# Fitting a helical minibinder to a CENP-V/GFA domain

How can a pair of helices grip a surface where greasy side chains, exposed backbone and acidic groups lie close together? Covering nonpolar atoms is generally favorable, but taking water away from a charge carries a cost. That is the problem posed by this site on a CENP-V/GFA domain-containing protein from Gammaproteobacteria.

Target sequence: MATYTASCMCESVSVEVEGDPVGMGICHCKVCRAWSASPVNGFALWPRDKMTIAKGEDQIESYTSSEDNQRAWCKQCGGHLYHIAGPLGMVDVYPSLIEDLEFKPGLHVNYENTIMPMKDGLPKFKDFPSDFGGSGETLPE

Starting binder, 72 residues: SKELLKELKAKMRAVKYEIREIKEAMKEVKKENPGGDDEELEEILEELREMLVKAIFEYAYLKHQYEKAKNQ

In silico complex, binder last:
Amino acid sequence: MATYTASCMCESVSVEVEGDPVGMGICHCKVCRAWSASPVNGFALWPRDKMTIAKGEDQIESYTSSEDNQRAWCKQCGGHLYHIAGPLGMVDVYPSLIEDLEFKPGLHVNYENTIMPMKDGLPKFKDFPSDFGGSGETLPE
Amino acid sequence: SKELLKELKAKMRAVKYEIREIKEAMKEVKKENPGGDDEELEEILEELREMLVKAIFEYAYLKHQYEKAKNQ
């Protein structure tokens, strides 16, 4: 089993995830854009119990929004590290922080909110796949 | 081709059935462990969640391939 490491910009905090992500994607929603300060948010999901804090646990701050969604960052540099998606039992350890993980998204979610359309051939869900609680509708890219 | 569409549709049905089976299994594990205190049952539930997410991503891939093939 591969082990991946993600670190904040100042390297005071490091987290590890065991195994390959169960899925990767791109989120276009306003919450993700506001959080990342980026036109899109690339995500990679692991079971919550596969993530451990390798370094700097006392330097982590977090914010919990509705539905048990917790987003965490390093309090020294502000670097964002992970998002616990509580309803799914999953954690998103941001793949942009993981040098040896190839980012291979399989889908886009919340594409109705996109500010950066992408013609990459991947499915563009208006919100989410139906089995994740969304409509299951896809939009043109 | 008609053969590709049939194959994709069959795979989609198989994955959707798997998703339903996983969801039913999760429901049964939760009934057996209502307080969440049984560590073995919690490990099983976590494995089922992982299987569920993988299956949902596979279904999205197959559905997209089906729509692409249907429109050619």

Every structure and outcome here comes from computation, and none is a laboratory measurement. Each variant is made from the baseline, meaning the best design so far, and is compared with it. All mutations are in the binder.

## Helix 2 and the target's strands

Q: What does p.Lys54Leu, in helix 2, do to the starting design?

A: Predicted binding is reduced. Binder Lys54 rests against Val22 on a target strand, and leucine does the same, so the contacts do not explain the loss. Lysine may suit this spot because its carbon chain can meet the valine while its charged tip stays in water. The baseline keeps Lys54.

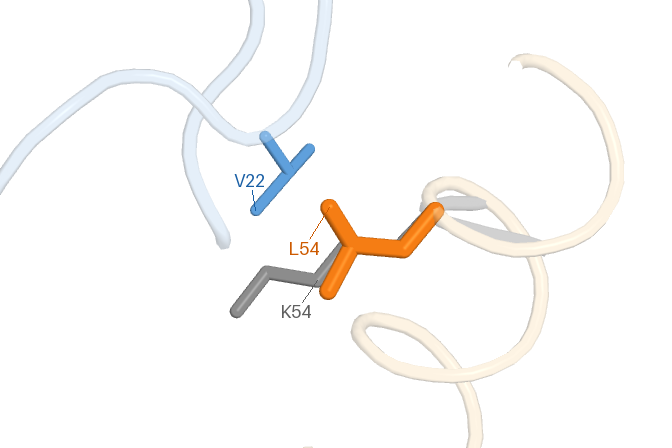
Close-up of p.Lys54Leu beside target Val22, with the old side chain in gray, the new one in orange and target residues in blue. Throughout, dashed lines are the polar contacts of just the one model drawn; only those that persist from model to model count as bonds in the text.

Q: How does helix 2 respond to p.Phe57Ala together with p.His64Val?

A: Predicted affinity falls sharply, and the variant cannot be placed reliably on the target. In the baseline, binder Phe57 lies across target Gly23, Met24, Phe43, Leu45, Leu107 and Phe132. Binder His64 hydrogen-bonds to the backbone of target Gly121 and leans on that residue, Leu122 and Pro123. Alanine lacks the ring and valine has no side-chain hydrogen-bonding group, but their shares of the loss cannot be separated. Neither is kept.

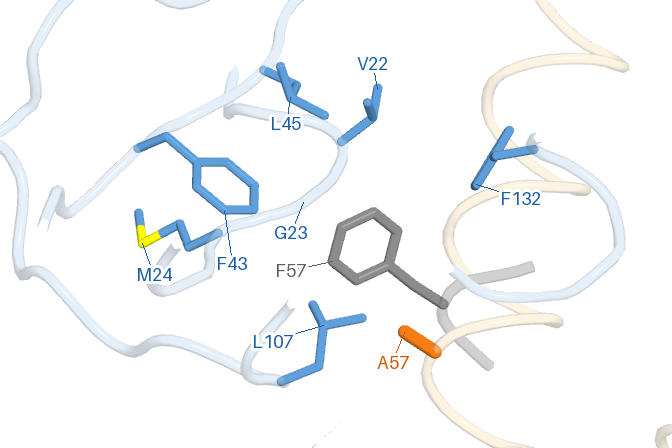
Close-up of p.Phe57Ala with target Val22, Gly23, Met24, Phe43, Leu45, Leu107 and Phe132.

Q: What about p.Phe57Met on its own?

A: This mutation reduces predicted binding. Methionine still reaches target Gly23 and Leu107, but loses Met24, Phe43, Leu45 and Phe132. A narrow, flexible chain probably covers this nonpolar patch less well than a flat ring, even though both are hydrophobic. Phe57 stays.

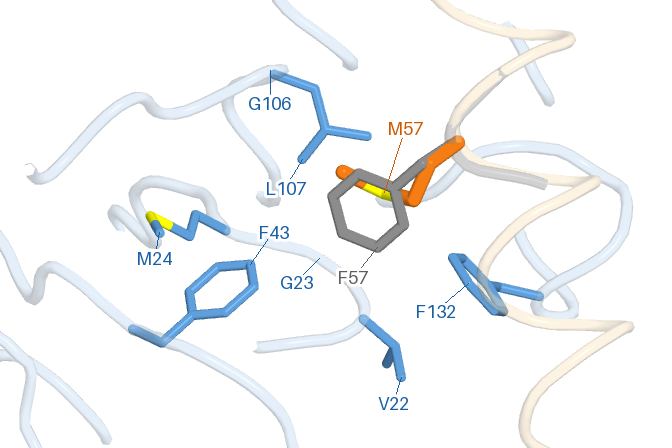
Close-up of p.Phe57Met with target residues including Gly23, Met24, Phe43, Leu107 and Phe132.

## Around the target's Asp131 loop

Q: What follows from p.Leu52Phe in helix 2?

A: Predicted affinity rises. Binder Leu52 has no consistent contact with the target, whereas phenylalanine settles against target Asp131 and Phe132. The larger ring appears to span a gap that leucine leaves open, bringing another position into the interface. This variant becomes the baseline.

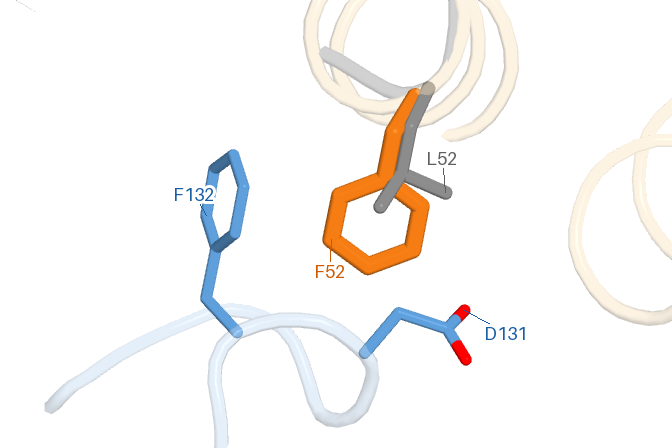
Close-up of p.Leu52Phe with target Asp131 and Phe132.

Q: How does p.Lys23Leu, in helix 1, compare?

A: Predicted binding is reduced. Binder Lys23 forms a salt bridge with target Asp131, while leucine only grazes that residue. Leucine is shorter and uncharged, so the likely cost is the loss of a positive partner for the carboxylate. Lys23 is retained.

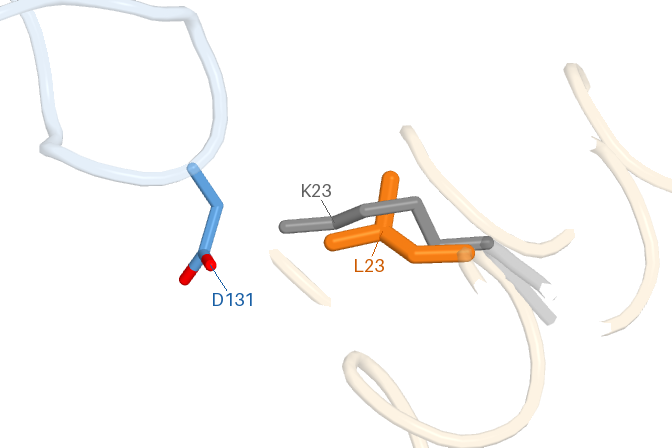
Close-up of p.Lys23Leu with target Asp131.

## Along helix 1

Q: What is the effect of p.Glu24Ala?

A: Predicted binding is essentially unchanged. Neither glutamate nor alanine engages the target in a lasting way. Although this position directly follows binder Lys23, each step along a helix turns a side chain by about 100 degrees, so neighbors can have very different roles. The baseline keeps Glu24.

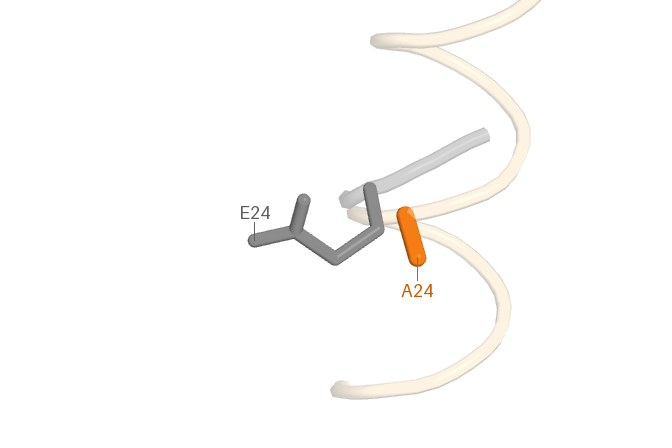
Close-up of p.Glu24Ala, with no target residue near enough to be drawn.

Q: And p.Leu5Ala, near the beginning of the same helix?

A: Predicted affinity holds about level. The position makes no regular contact with the target before or after, which is consistent with the small effect of shortening it. This does not tell us whether the leucine helps stabilize the binder's own fold. The mutation is not carried forward.

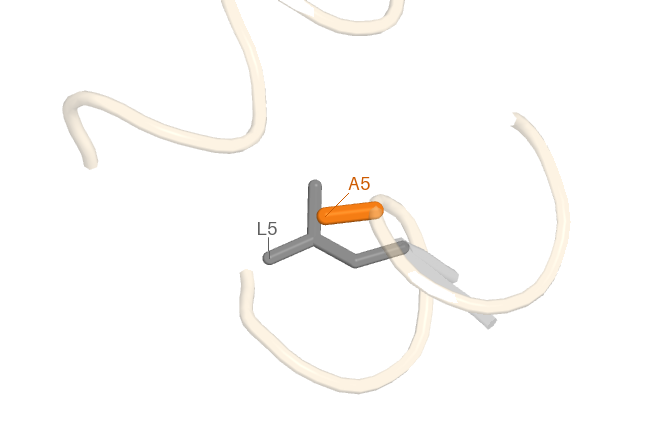
Close-up of p.Leu5Ala, which has no target residue close enough to show.

## The target-facing side of helix 2

Q: What happens when p.Arg49Asn is combined with p.Phe57Val?

A: Predicted binding is greatly reduced, and no dependable bound arrangement emerges. In the current baseline, binder Arg49 lies against target Gly89, and Phe57 covers target Gly23, Met24, Leu107 and Phe132. Both replacements are shorter, and valine's branching near the backbone also suits a helix poorly. The methionine result makes position 57 a reasonable suspect, but asparagine may contribute too. Both mutations are dropped.

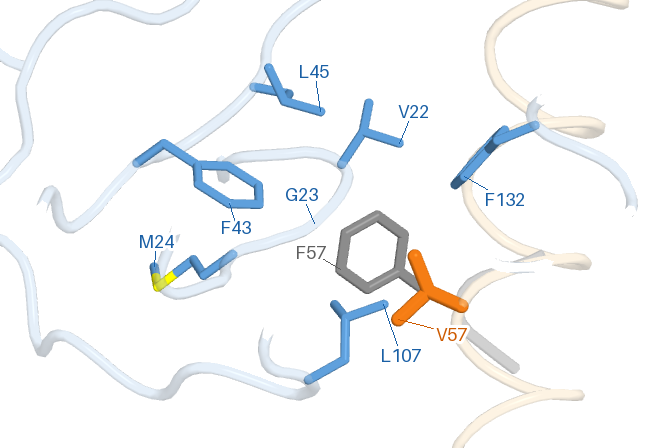
Close-up of p.Phe57Val with target residues including Gly23, Met24, Leu107 and Phe132.

Q: How does p.Arg49Tyr fare alone?

A: It leaves predicted binding about the same. Tyrosine preserves the contact with target Gly89 and adds one with Leu88. Arginine's charge therefore seems dispensable, at least when another large side chain takes its place, and the added contact brings no clear benefit. Arg49 remains.

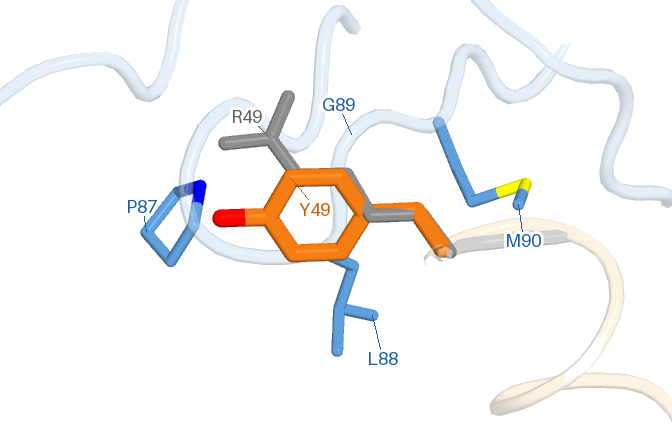
Close-up of p.Arg49Tyr with target Pro87, Leu88, Gly89 and Met90.

Q: What does p.His64Leu do, toward the end of helix 2?

A: Predicted affinity falls. Like histidine, leucine sits against target Leu122 and Pro123, but the hydrogen bond to the backbone of Gly121 disappears. Because the nonpolar contacts survive, that bond is the likeliest reason histidine does better. Exposed loop backbone offers polar groups that a hydrocarbon side chain cannot satisfy. His64 is kept.

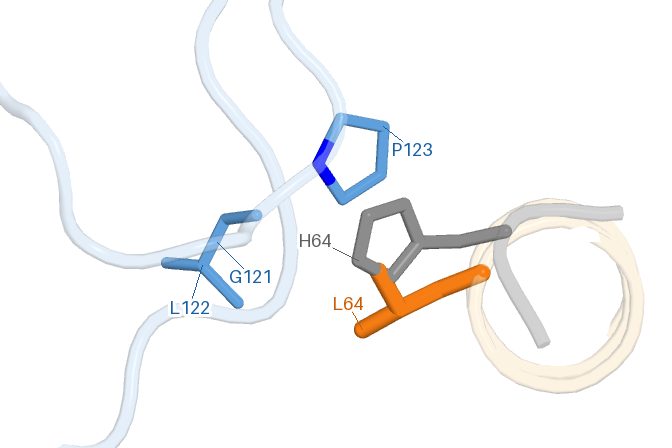
Close-up of p.His64Leu with target Gly121, Leu122 and Pro123.

Q: What is the result of p.Phe57Leu?

A: Predicted binding is reduced. Leucine holds on to target Leu107 and Phe132 but gives up Gly23 and Met24 on the strand. Methionine and leucine thus each cover only part of the ring's footprint, which suggests that breadth and shape matter here as well as hydrophobicity. The baseline retains Phe57.

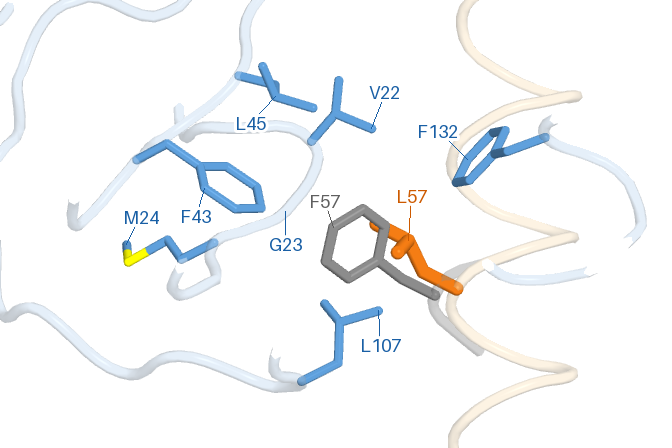
Close-up of p.Phe57Leu with target residues including Gly23, Met24, Leu107 and Phe132.

## Where both helices meet the target's loops

Q: How does p.Ile19Asn in helix 1 affect the design?

A: Predicted affinity drops. Binder Ile19 rests against target Asp131, and asparagine replaces that contact with a hydrogen bond. Elsewhere, binder Ala60 gains a contact with target Leu107, but the salt bridge from binder Lys23 to Asp131 is lost. The new bond apparently fails to repay the lost packing and charge pairing, so a polar gain has to be judged along with its neighbors. Ile19 stays.

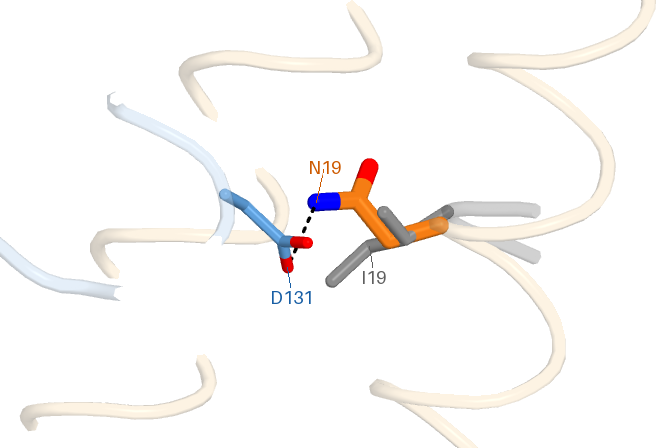
Close-up of p.Ile19Asn with target Asp131.

Q: What comes of p.Ile56Phe in helix 2?

A: Predicted binding is reduced. Binder Ile56 nestles against target Pro129, Asp131 and Phe132. Phenylalanine keeps Pro129 and Phe132 but trades Asp131 for Leu107, which binder Ala60 now touches too. Meanwhile, binder Glu50 loses target Val22 and binder Phe57 loses target Phe132. These scattered changes suggest that the bulky ring shifts how the helix sits. The mutation is not adopted.

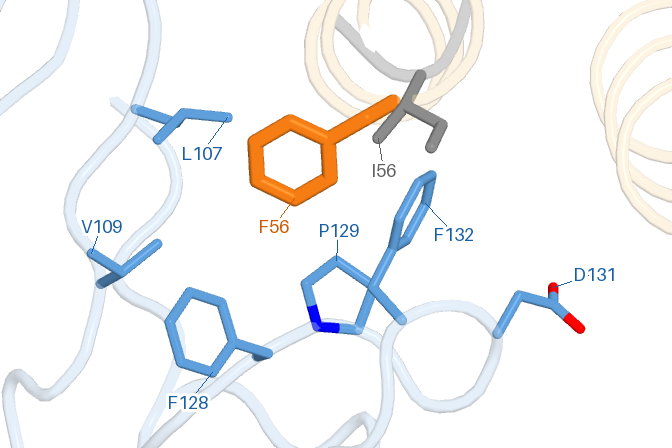
Close-up of p.Ile56Phe with target residues including Leu107, Pro129, Asp131 and Phe132.

## From one end of the helix 2 contact surface to the other

Q: What does p.Glu46Ser change?

A: Predicted binding is improved. Binder Glu46 touches target Pro47 and Asp49, placing its negative charge near that of the aspartate. Serine gives up this packing and hydrogen-bonds to Asp49. Relief of repulsion and the new bond may both help, and this variant cannot tell them apart. Ser46 joins Phe52 in the new baseline.

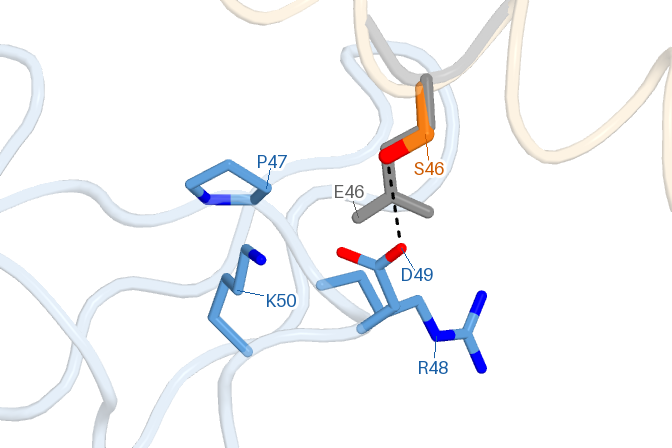
Close-up of p.Glu46Ser with target Pro47, Arg48, Asp49 and Lys50.

Q: How do p.Ile56Val and p.Gln65Glu perform together?

A: With this pair, predicted affinity rises. Valine meets the same target residues as isoleucine, namely Pro129, Asp131 and Phe132, and binder position 65 has no persistent target contact in either form. The contacts therefore leave the gain unexplained. A smaller side chain might fit the loop more comfortably, or the added charge might act indirectly, but neither mutation can be credited alone. Both enter the baseline.

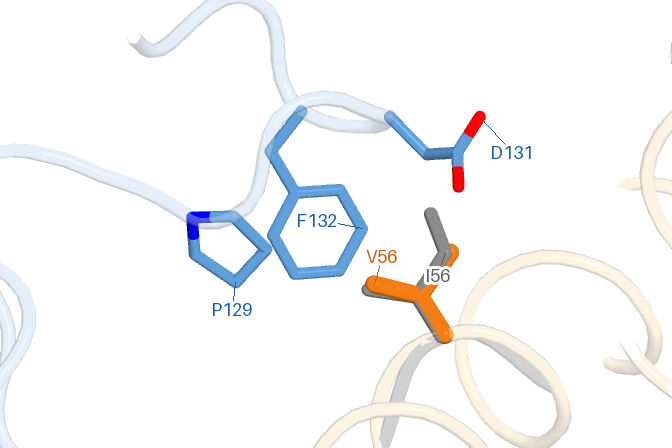
Close-up of p.Ile56Val with target Pro129, Asp131 and Phe132.

Q: What is the effect of p.Ala60Gly?

A: Predicted binding is reduced. The methyl group of binder Ala60 presses against target Phe125, whereas glycine only brushes Phe125 and Pro123. Binder Lys63 gains a hydrogen bond to the backbone of target Gly136, which evidently does not compensate. Lost packing and glycine's tendency to loosen helices are both plausible causes. Ala60 is retained.

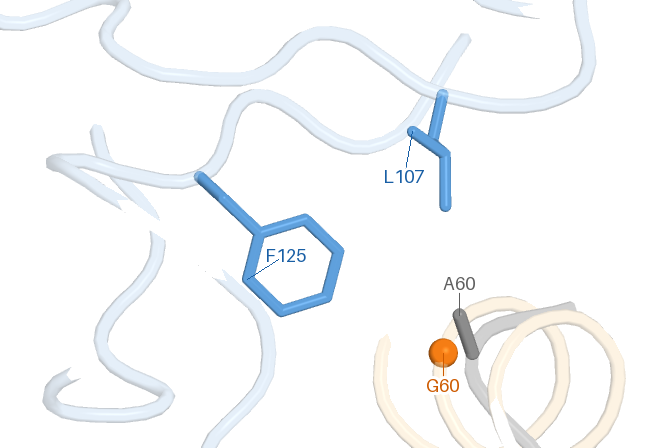
Close-up of p.Ala60Gly with target Leu107 and Phe125.

## The assembled interface

The best design overall carries p.Glu46Ser, p.Leu52Phe, p.Ile56Val and p.Gln65Glu. Its predicted binding is greatly improved over the start, and its interface is modelled with confidence.

Final binder: SKELLKELKAKMRAVKYEIREIKEAMKEVKKENPGGDDEELEEILSELREMFVKAVFEYAYLKHEYEKAKNQ

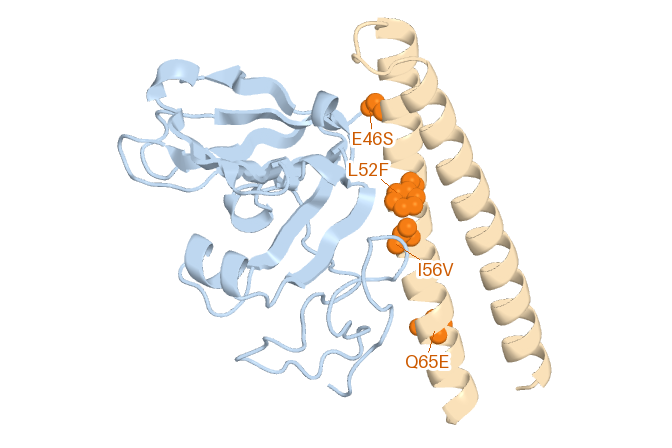
The whole final complex, with the target in pale blue, the binder in pale orange and the side chains that differ from the start as orange spheres.

## What this target wants

The predictions favor a nonpolar center built around binder Phe57, whose broad ring spans target Gly23, Met24, Leu45, Leu107 and Phe132. Binder Phe52 extends the coverage to target Asp131 and Phe132. Compact hydrophobic residues suit the positions nearby: valine or isoleucine at 56, and alanine at 60 against target Phe125. Binder Val53 and Glu50 also contact the target's strands, though neither is varied here.

Around that center, the predictions favor matched polar partners. Target Asp131 pairs with binder Lys16 (also untested) and Lys23, with nonpolar Ile19 alongside. Target Asp49 is better served by a small hydrogen-bond donor, serine, at binder position 46. The backbone of target Gly121 is met by binder His64. Position 49 accepts arginine or tyrosine, and positions 5 and 24 tolerate alanine.

The predictions argue against a smaller, nonaromatic residue at binder position 57, a bulky ring at 56, glycine at 60, asparagine at 19, and a negative charge facing target Asp49. They also disfavor leucine in place of binder Lys23, Lys54 or His64. Added hydrophobic bulk is favored where it reaches uncovered surface without disturbing the contacts already there.